# A minibinder against dynactin subunit 6

The binder covers a largely helical surface of dynactin subunit 6 from Pezizales, where exposed leucines lie among arginines and histidines, bordered by loops of mixed charge.

Target sequence: MPPKPRPSEAVAKPPTVLASTVVIAETASLTGTFPIKIGANTVIHPRAKLASAHGPITIGEHCIICERTQICPPDAEGLIIGDGVVVEVNSVVEGSVVGAGSVVEVGLNCKLGPLTKVLEGEVVEDNTVIFGSGQRRIDASGTADARRRLLERHIESLRVLIPSNPSKFIN

Starting binder, 64 residues: GKEEVLEELKRLPPETVQEYFEDLDRILEERGKELSRDEKIRITTAYMRDAEEEVIERERRRNQ

Structure prediction before any mutation:
């Protein structure tokens, strides 16, 4: 009789598409059965969790997904994180059921401060910073180019510093 | 260590985005042998957070 697979070996890996320039730590967790797509130059830190058990995950380009974050869409409509989004440590981006056809979305150039929770049905508008206990601000229009350049440099520094193992996550 | 490096970076806040990049590169190159990989990641993240907040604060002052 063949031996029973260990629980981790019995869990199907999600269909995953990583752009060639993605930095993804070996200790990140990608689980579930729906597709996960991650855009160019995005960094996934150690112990970040992307769980596609209920719906697909799309993460844009030039994002930073920090340690111990959880990205968990609520249903088959899935979850979209736009370009240039920073999800800080211990944040939870999850949806729940919000009527048929609803999508949990985080807009472009957003920063989700530590311990942030984005709840089901919530749309985070472009250029939103969430901080403190859930306070929000929209960054002034005159800062967008500077913030983008800072983000790009931050990503390049992390590319050098984080040991990346994309092949662990792709079949 | 990490606290000393972060303190040095805070004393002379740069005027431009490019100066922020140059300061970070200089410090990590000069002090990098005494810092672990995790410390470098944390310093980089803390510094970029501080730089972004300074840029936003300058913009707020200009608009008042």

All structures and binding outcomes here are computed predictions, not measurements.

## Trial 1: arginine 37 to isoleucine, methionine 48 to aspartate, glutamate 53 to tyrosine

The binder's third helix sets Arg37 against target Leu161 and Pro163, Met48 against target Arg153 and His154, and Glu53 against target Arg137. The variant is predicted to bind far more weakly than the starting design, which remains the working design. No reliable pose emerges; burying a charge at position 48 may contribute.

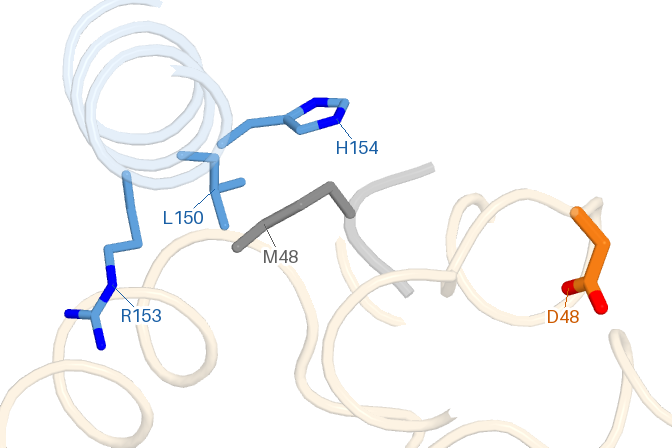
Methionine 48 to aspartate, overlaid on the earlier pose near target Leu150, Arg153 and His154 (old side chain gray, new orange, target blue). Throughout, dashed lines are the polar contacts of just the one model drawn; the discussion ignores those that don't recur across predictions.

## Trial 2: leucine 24 to arginine, isoleucine 56 to valine

Binder Leu24, in the second helix, grazes target Ser157, while Ile56 rests on target Asp139 and Arg147. Predicted binding worsens sharply, and both changes are dropped. The variant cannot be placed confidently, leaving the cause unclear.

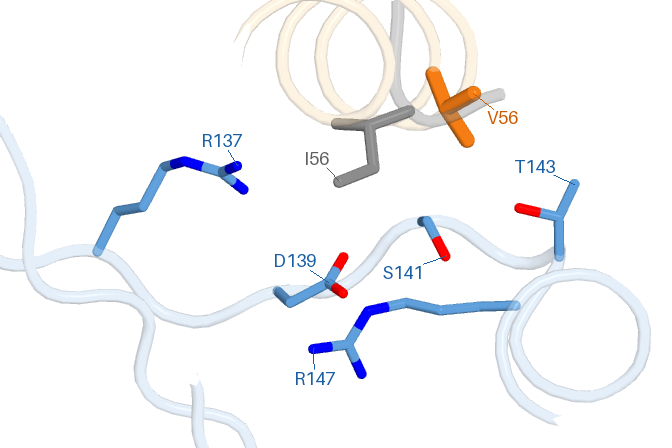
Isoleucine 56 to valine, near target Asp139, Thr143 and Arg147.

## Trial 3: valine 17 to alanine, glutamate 59 to aspartate

Binder Val17 touches target Ala146, Arg149 and Leu150; Glu59 meets target Gly142 and Thr143. Carrying both changes, the binder is predicted to be weaker than the working design, which stands. Its placement is uncertain, perhaps because shorter side chains give up packing.

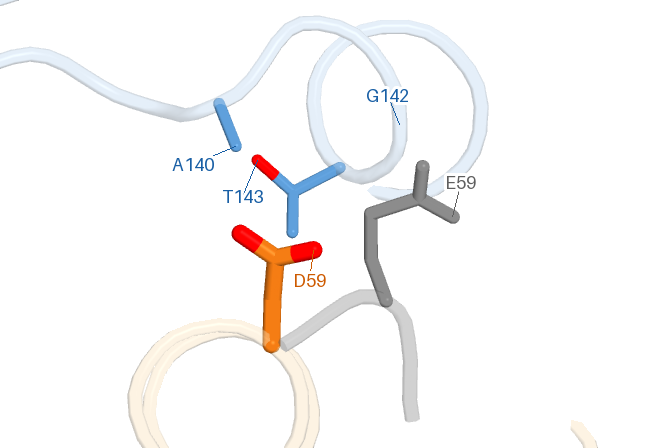
Glutamate 59 to aspartate, near target Gly142 and Thr143.

## Trial 4: threonine 45 to aspartate, glutamate 53 to aspartate

Binder Thr45 hydrogen-bonds to target His154, and Glu53 forms a salt bridge with target Arg137. This variant is expected to bind far more strongly and becomes the working design. Asp45 hydrogen-bonds to both target His45 and His154, Asp53 pairs with target Lys111, and binder Asp38 gains target Arg47. A carboxylate bridging two histidines plausibly anchors the helix, although neither change is tested alone.

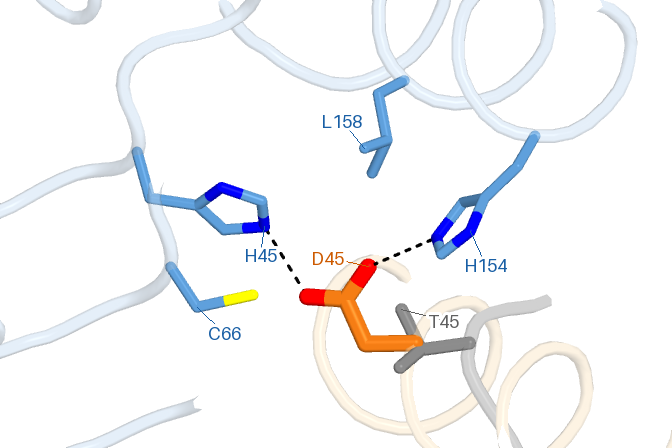
Threonine 45 to aspartate, near target His45 and His154.

## Trial 5: isoleucine 41 to methionine, aspartate 45 to threonine

Binder Ile41 lies against target Leu161 and Ile162, one turn from the histidine bridge at Asp45. Modelled binding falls steeply, so neither change is kept. No dependable pose remains, and threonine's apparent inability to span both histidines may be partly responsible.

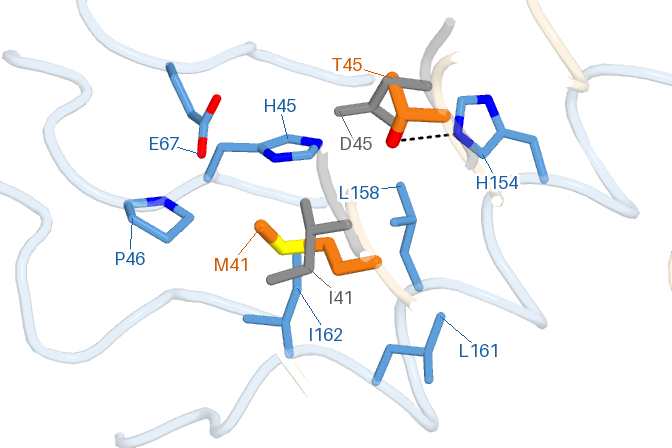
Isoleucine 41 to methionine and aspartate 45 to threonine, near target His45, His154 and Leu161.

## Trial 6: arginine 37 to proline, arginine 49 to lysine, isoleucine 56 to tyrosine

Binder Arg37 contacts target Leu161 and Pro163, Arg49 pairs with target Glu88, and Ile56 covers target Thr143 and Arg147. With these changes, the binder is expected to be on par with the working design, which is retained. Pro37 loses contact, Lys49 keeps the salt bridge but approaches target Lys111, and Tyr56 meets target Arg137. New packing may offset the losses.

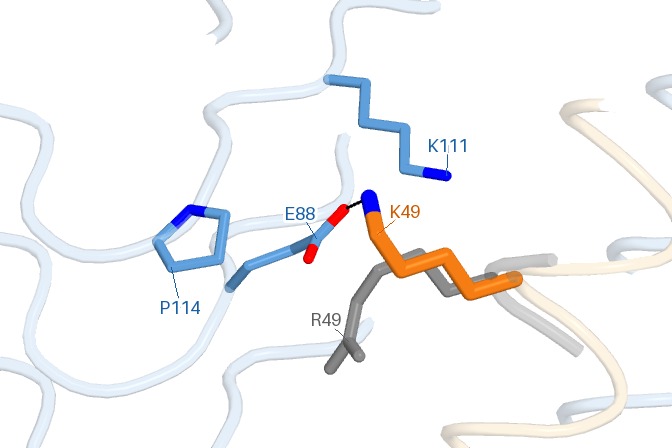
Arginine 49 to lysine, near target Glu88, Lys111 and Pro114.

## Trial 7: glutamine 18 to aspartate, alanine 51 to glycine, glutamate 52 to histidine

Binder Gln18 has no lasting contact, Ala51 brushes target Leu150, and Glu52 pairs with target Lys111 and Arg147. The variant shows stronger predicted binding and is carried forward. Asp18 gains a salt bridge with target Arg153, His52 hydrogen-bonds to target Lys111 and leans on target Leu150, and Gly51 makes no steady contact. Either the new charge pair or the ring's packing could explain the gain.

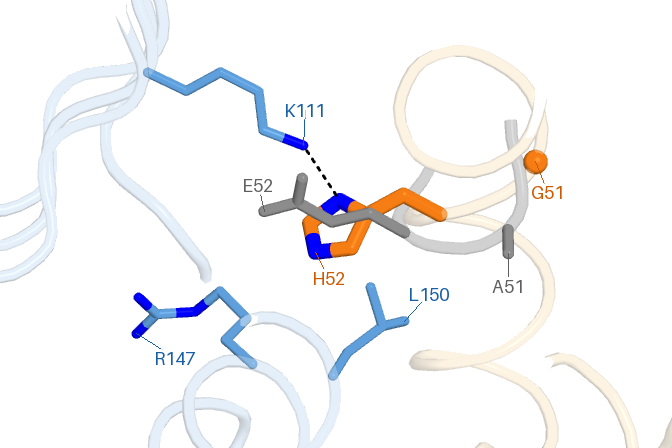
Glutamate 52 to histidine and alanine 51 to glycine, near target Lys111, Arg147 and Leu150.

## Trial 8: aspartate 45 to glutamate, valine 55 to alanine

Binder Asp45 bridges the target histidines, whereas Val55 now lacks a steady partner. Computed binding worsens greatly, and the pair is discarded. No convincing pose is found; since glutamate preserves the charge, its extra length may misalign the bridge.

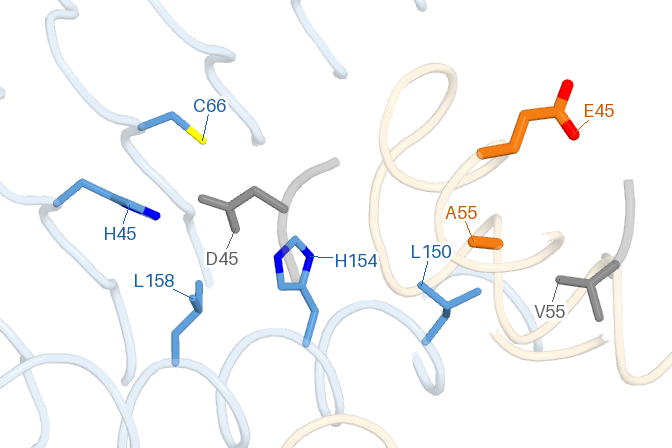
Aspartate 45 to glutamate and valine 55 to alanine, overlaid on the earlier pose near target His45, Leu150 and His154.

## Trial 9: arginine 37 to glutamine, isoleucine 41 to valine

These binder residues together cover target Leu161, Ile162 and Pro163. Carrying both changes, the binder is predicted to be weaker and is set aside. Gln37 hydrogen-bonds to the backbone of target Leu161, while Val41 keeps isoleucine's partners. The smaller side chains may bury less of this nonpolar patch.

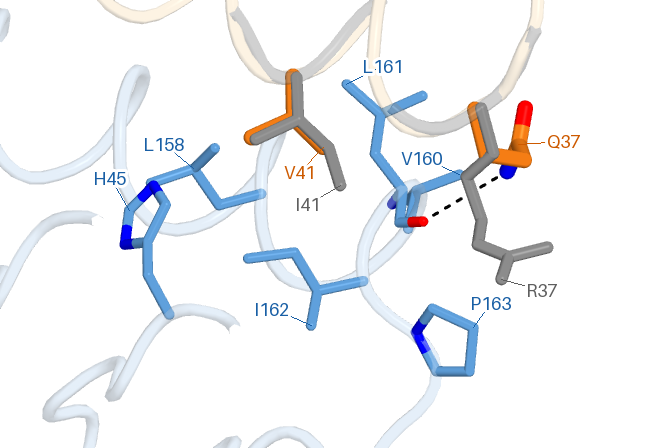
Isoleucine 41 to valine and arginine 37 to glutamine, near target Leu161, Ile162 and Pro163.

## Trial 10: aspartate 38 to tryptophan, arginine 49 to tyrosine, glutamate 59 to aspartate

Binder Asp38 now only skims target Arg47, while Arg49 and Glu59 pair with target Glu88 and Arg149, respectively. The variant is expected to bind far more weakly, so the working design stands. Trp38 meets target Pro46, Asp59 keeps its salt bridge, and Tyr49 retains packing without a charge. Losing the pairing with target Glu88 is one plausible cause.

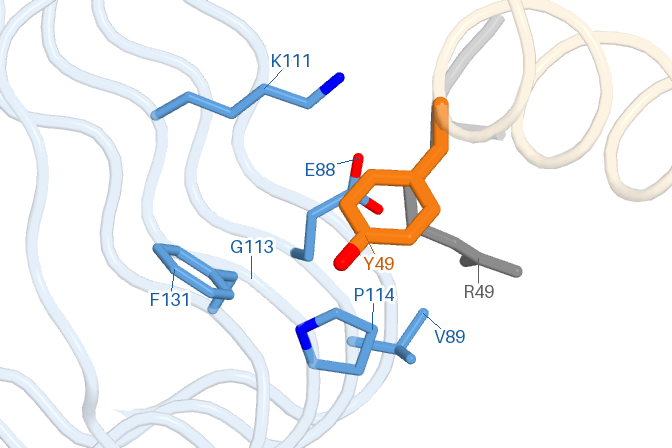
Arginine 49 to tyrosine, near target Glu88 and Pro114.

## Trial 11: valine 17 to serine, arginine 49 to lysine

Binder Val17 rests on target Leu150, and Arg49 on target Glu88 and Pro114. Predicted binding drops markedly, and neither change survives. Ser17 scarcely reaches the leucine, while Lys49 keeps its salt bridge but nears the like-charged target Lys111. Because lysine is tolerated in trial 6, lost hydrophobic contact at position 17 seems the likelier cause.

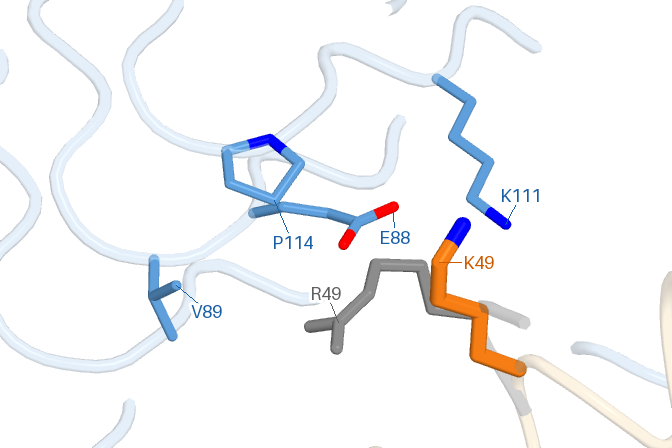
Arginine 49 to lysine, beside target Glu88, Lys111 and Pro114.

## Trial 12: lysine 40 to leucine, isoleucine 41 to valine, arginine 49 to serine

Binder Lys40 and Ile41 share target Leu161, and Arg49 engages target Glu88. With all three changes, the binder is expected to be far weaker and is not adopted. Its position is unresolved, possibly because both packing and charge pairing suffer.

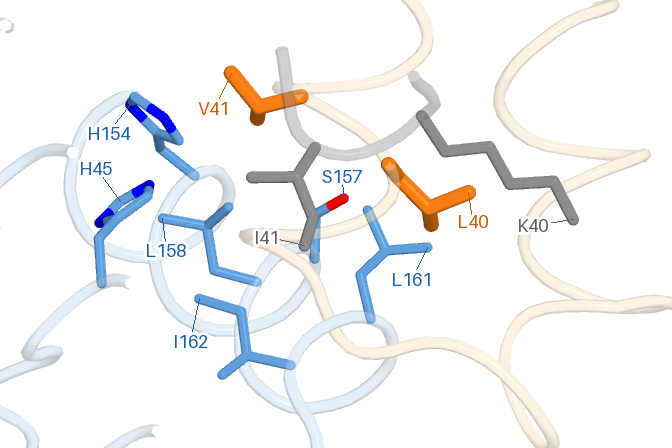
Isoleucine 41 to valine and lysine 40 to leucine, overlaid on the earlier pose near target Leu161 and Ile162.

## Trial 13: glutamate 22 to aspartate, methionine 48 to valine

Binder Glu22 has no stable partner, while Met48 lies on target Leu150 and His154. This variant is predicted to show stronger binding and becomes the working design. Asp22 pairs with target Arg153, Val48 keeps methionine's contacts, and binder Phe21 gains target Leu150 and His154. The added salt bridge may help, as may room left by the compact valine.

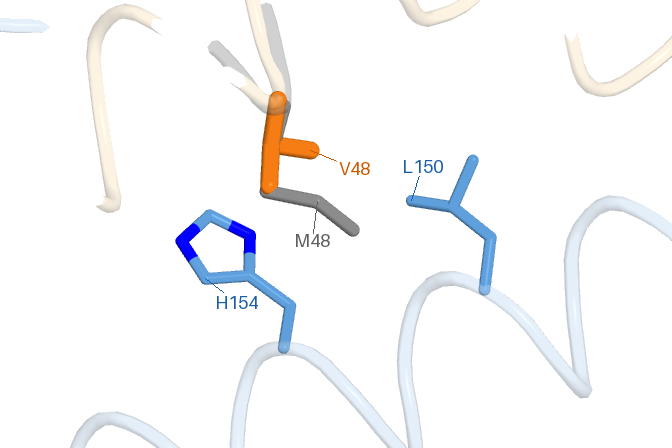
Methionine 48 to valine, near target Leu150 and His154.

## Trial 14: valine 48 to tyrosine, aspartate 53 to glutamate

Binder Val48 touches target Leu150 and His154, and Asp53 now pairs with target Arg137. Modelled binding worsens, and the changes are dropped. Tyr48 additionally reaches target Val86; Glu53 adds salt bridges to target Lys111 and Arg147 but approaches target Asp139. Crowding or repulsion may outweigh the extra contacts.

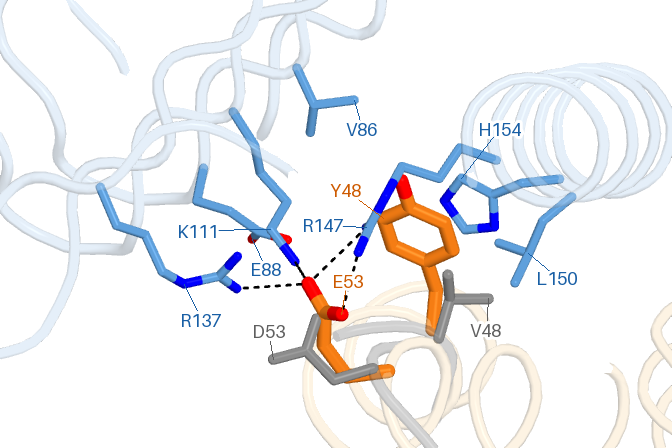
Valine 48 to tyrosine and aspartate 53 to glutamate, near target Val86, Arg137 and His154.

## Trial 15: aspartate 18 to glutamine, histidine 52 to glutamate, aspartate 53 to glutamate

Binder Asp18 and Asp53 pair with target Arg153 and Arg137, respectively; His52 lies on target Arg147 and Leu150. Carrying these reversions, the variant is predicted to bind much like the working design, which stays. Gln18 loses its salt bridge, but Glu52 gains one with target Lys111 and Glu53 with target Arg147, perhaps compensating.

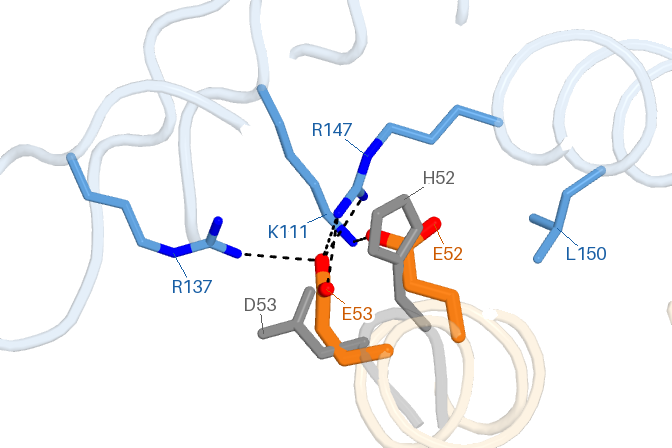
Histidine 52 to glutamate and aspartate 53 to glutamate, near target Lys111, Arg137 and Arg147.

## Trial 16: arginine 37 to valine, threonine 44 to glycine

Binder Arg37 covers target Leu161 and Pro163, while Thr44 lightly touches target His154, Ser157, Leu158 and Leu161. The variant is expected to bind far more weakly and is discarded. The pose shifts: Val37 grazes target Gln135, Gly44 grazes target Pro114, and binder Ile41 leaves target Leu161. Glycine may loosen the helix at this central position.

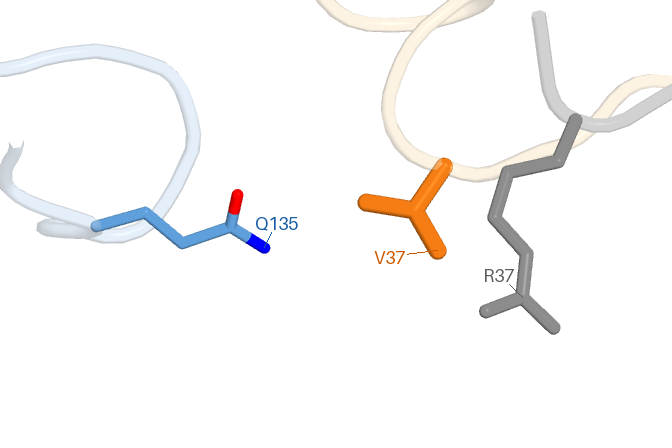
Arginine 37 to valine, near target Gln135, with the earlier binder overlaid on the variant's pose.

## Trial 17: glutamate 3 to lysine, tyrosine 20 to phenylalanine, aspartate 23 to asparagine

These residues in the binder's first two helices make no persistent target contact. Predicted binding improves, and all three changes are kept. Their replacements do not engage the target either, so the contacts do not explain the gain.

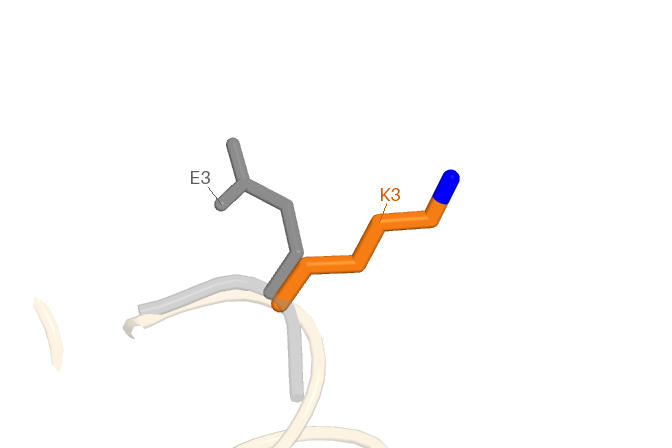
Glutamate 3 to lysine, with no target residue close enough to draw.

## What the predictions favor

The trial 17 variant is the best overall, with far stronger predicted binding than the start.

Final sequence: GKKEVLEELKRLPPETVDEFFDNLDRILEERGKELSRDEKIRITDAYVRDGHDEVIERERRRNQ

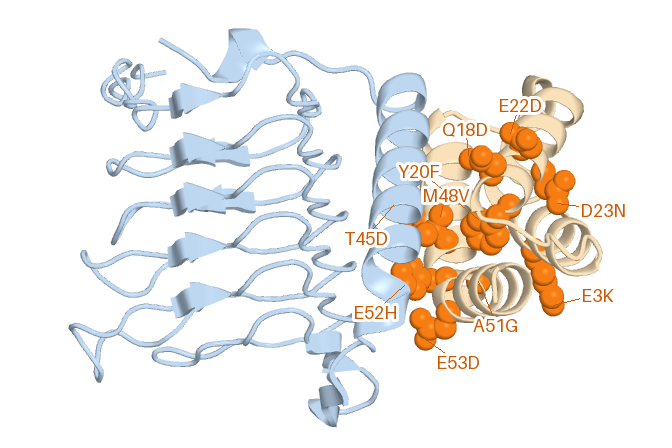
The final complex, with the target pale blue, the binder pale orange and side chains differing from the start as orange spheres.

Because changes always come in groups, individual preferences remain inferences. The predictions most clearly favor aspartate at binder position 45, between target His45 and His154. They also favor complementary charges: binder aspartates 18, 22 and 25 around target Arg153, acids at 38, 53 and 59 facing other target arginines, and a positive residue at 49 opposite target Glu88.

Nonpolar binder residues complete the interface, with Val17, Phe21, Val48 and Ile56 along the target's Leu150 and His154 face, and Ile41 on target Leu161 and Ile162. The predictions argue against replacing Asp45, shrinking Val17 or Ile41, neutralizing position 49, introducing glycine at 44, or placing an acid or a bulky ring at 48.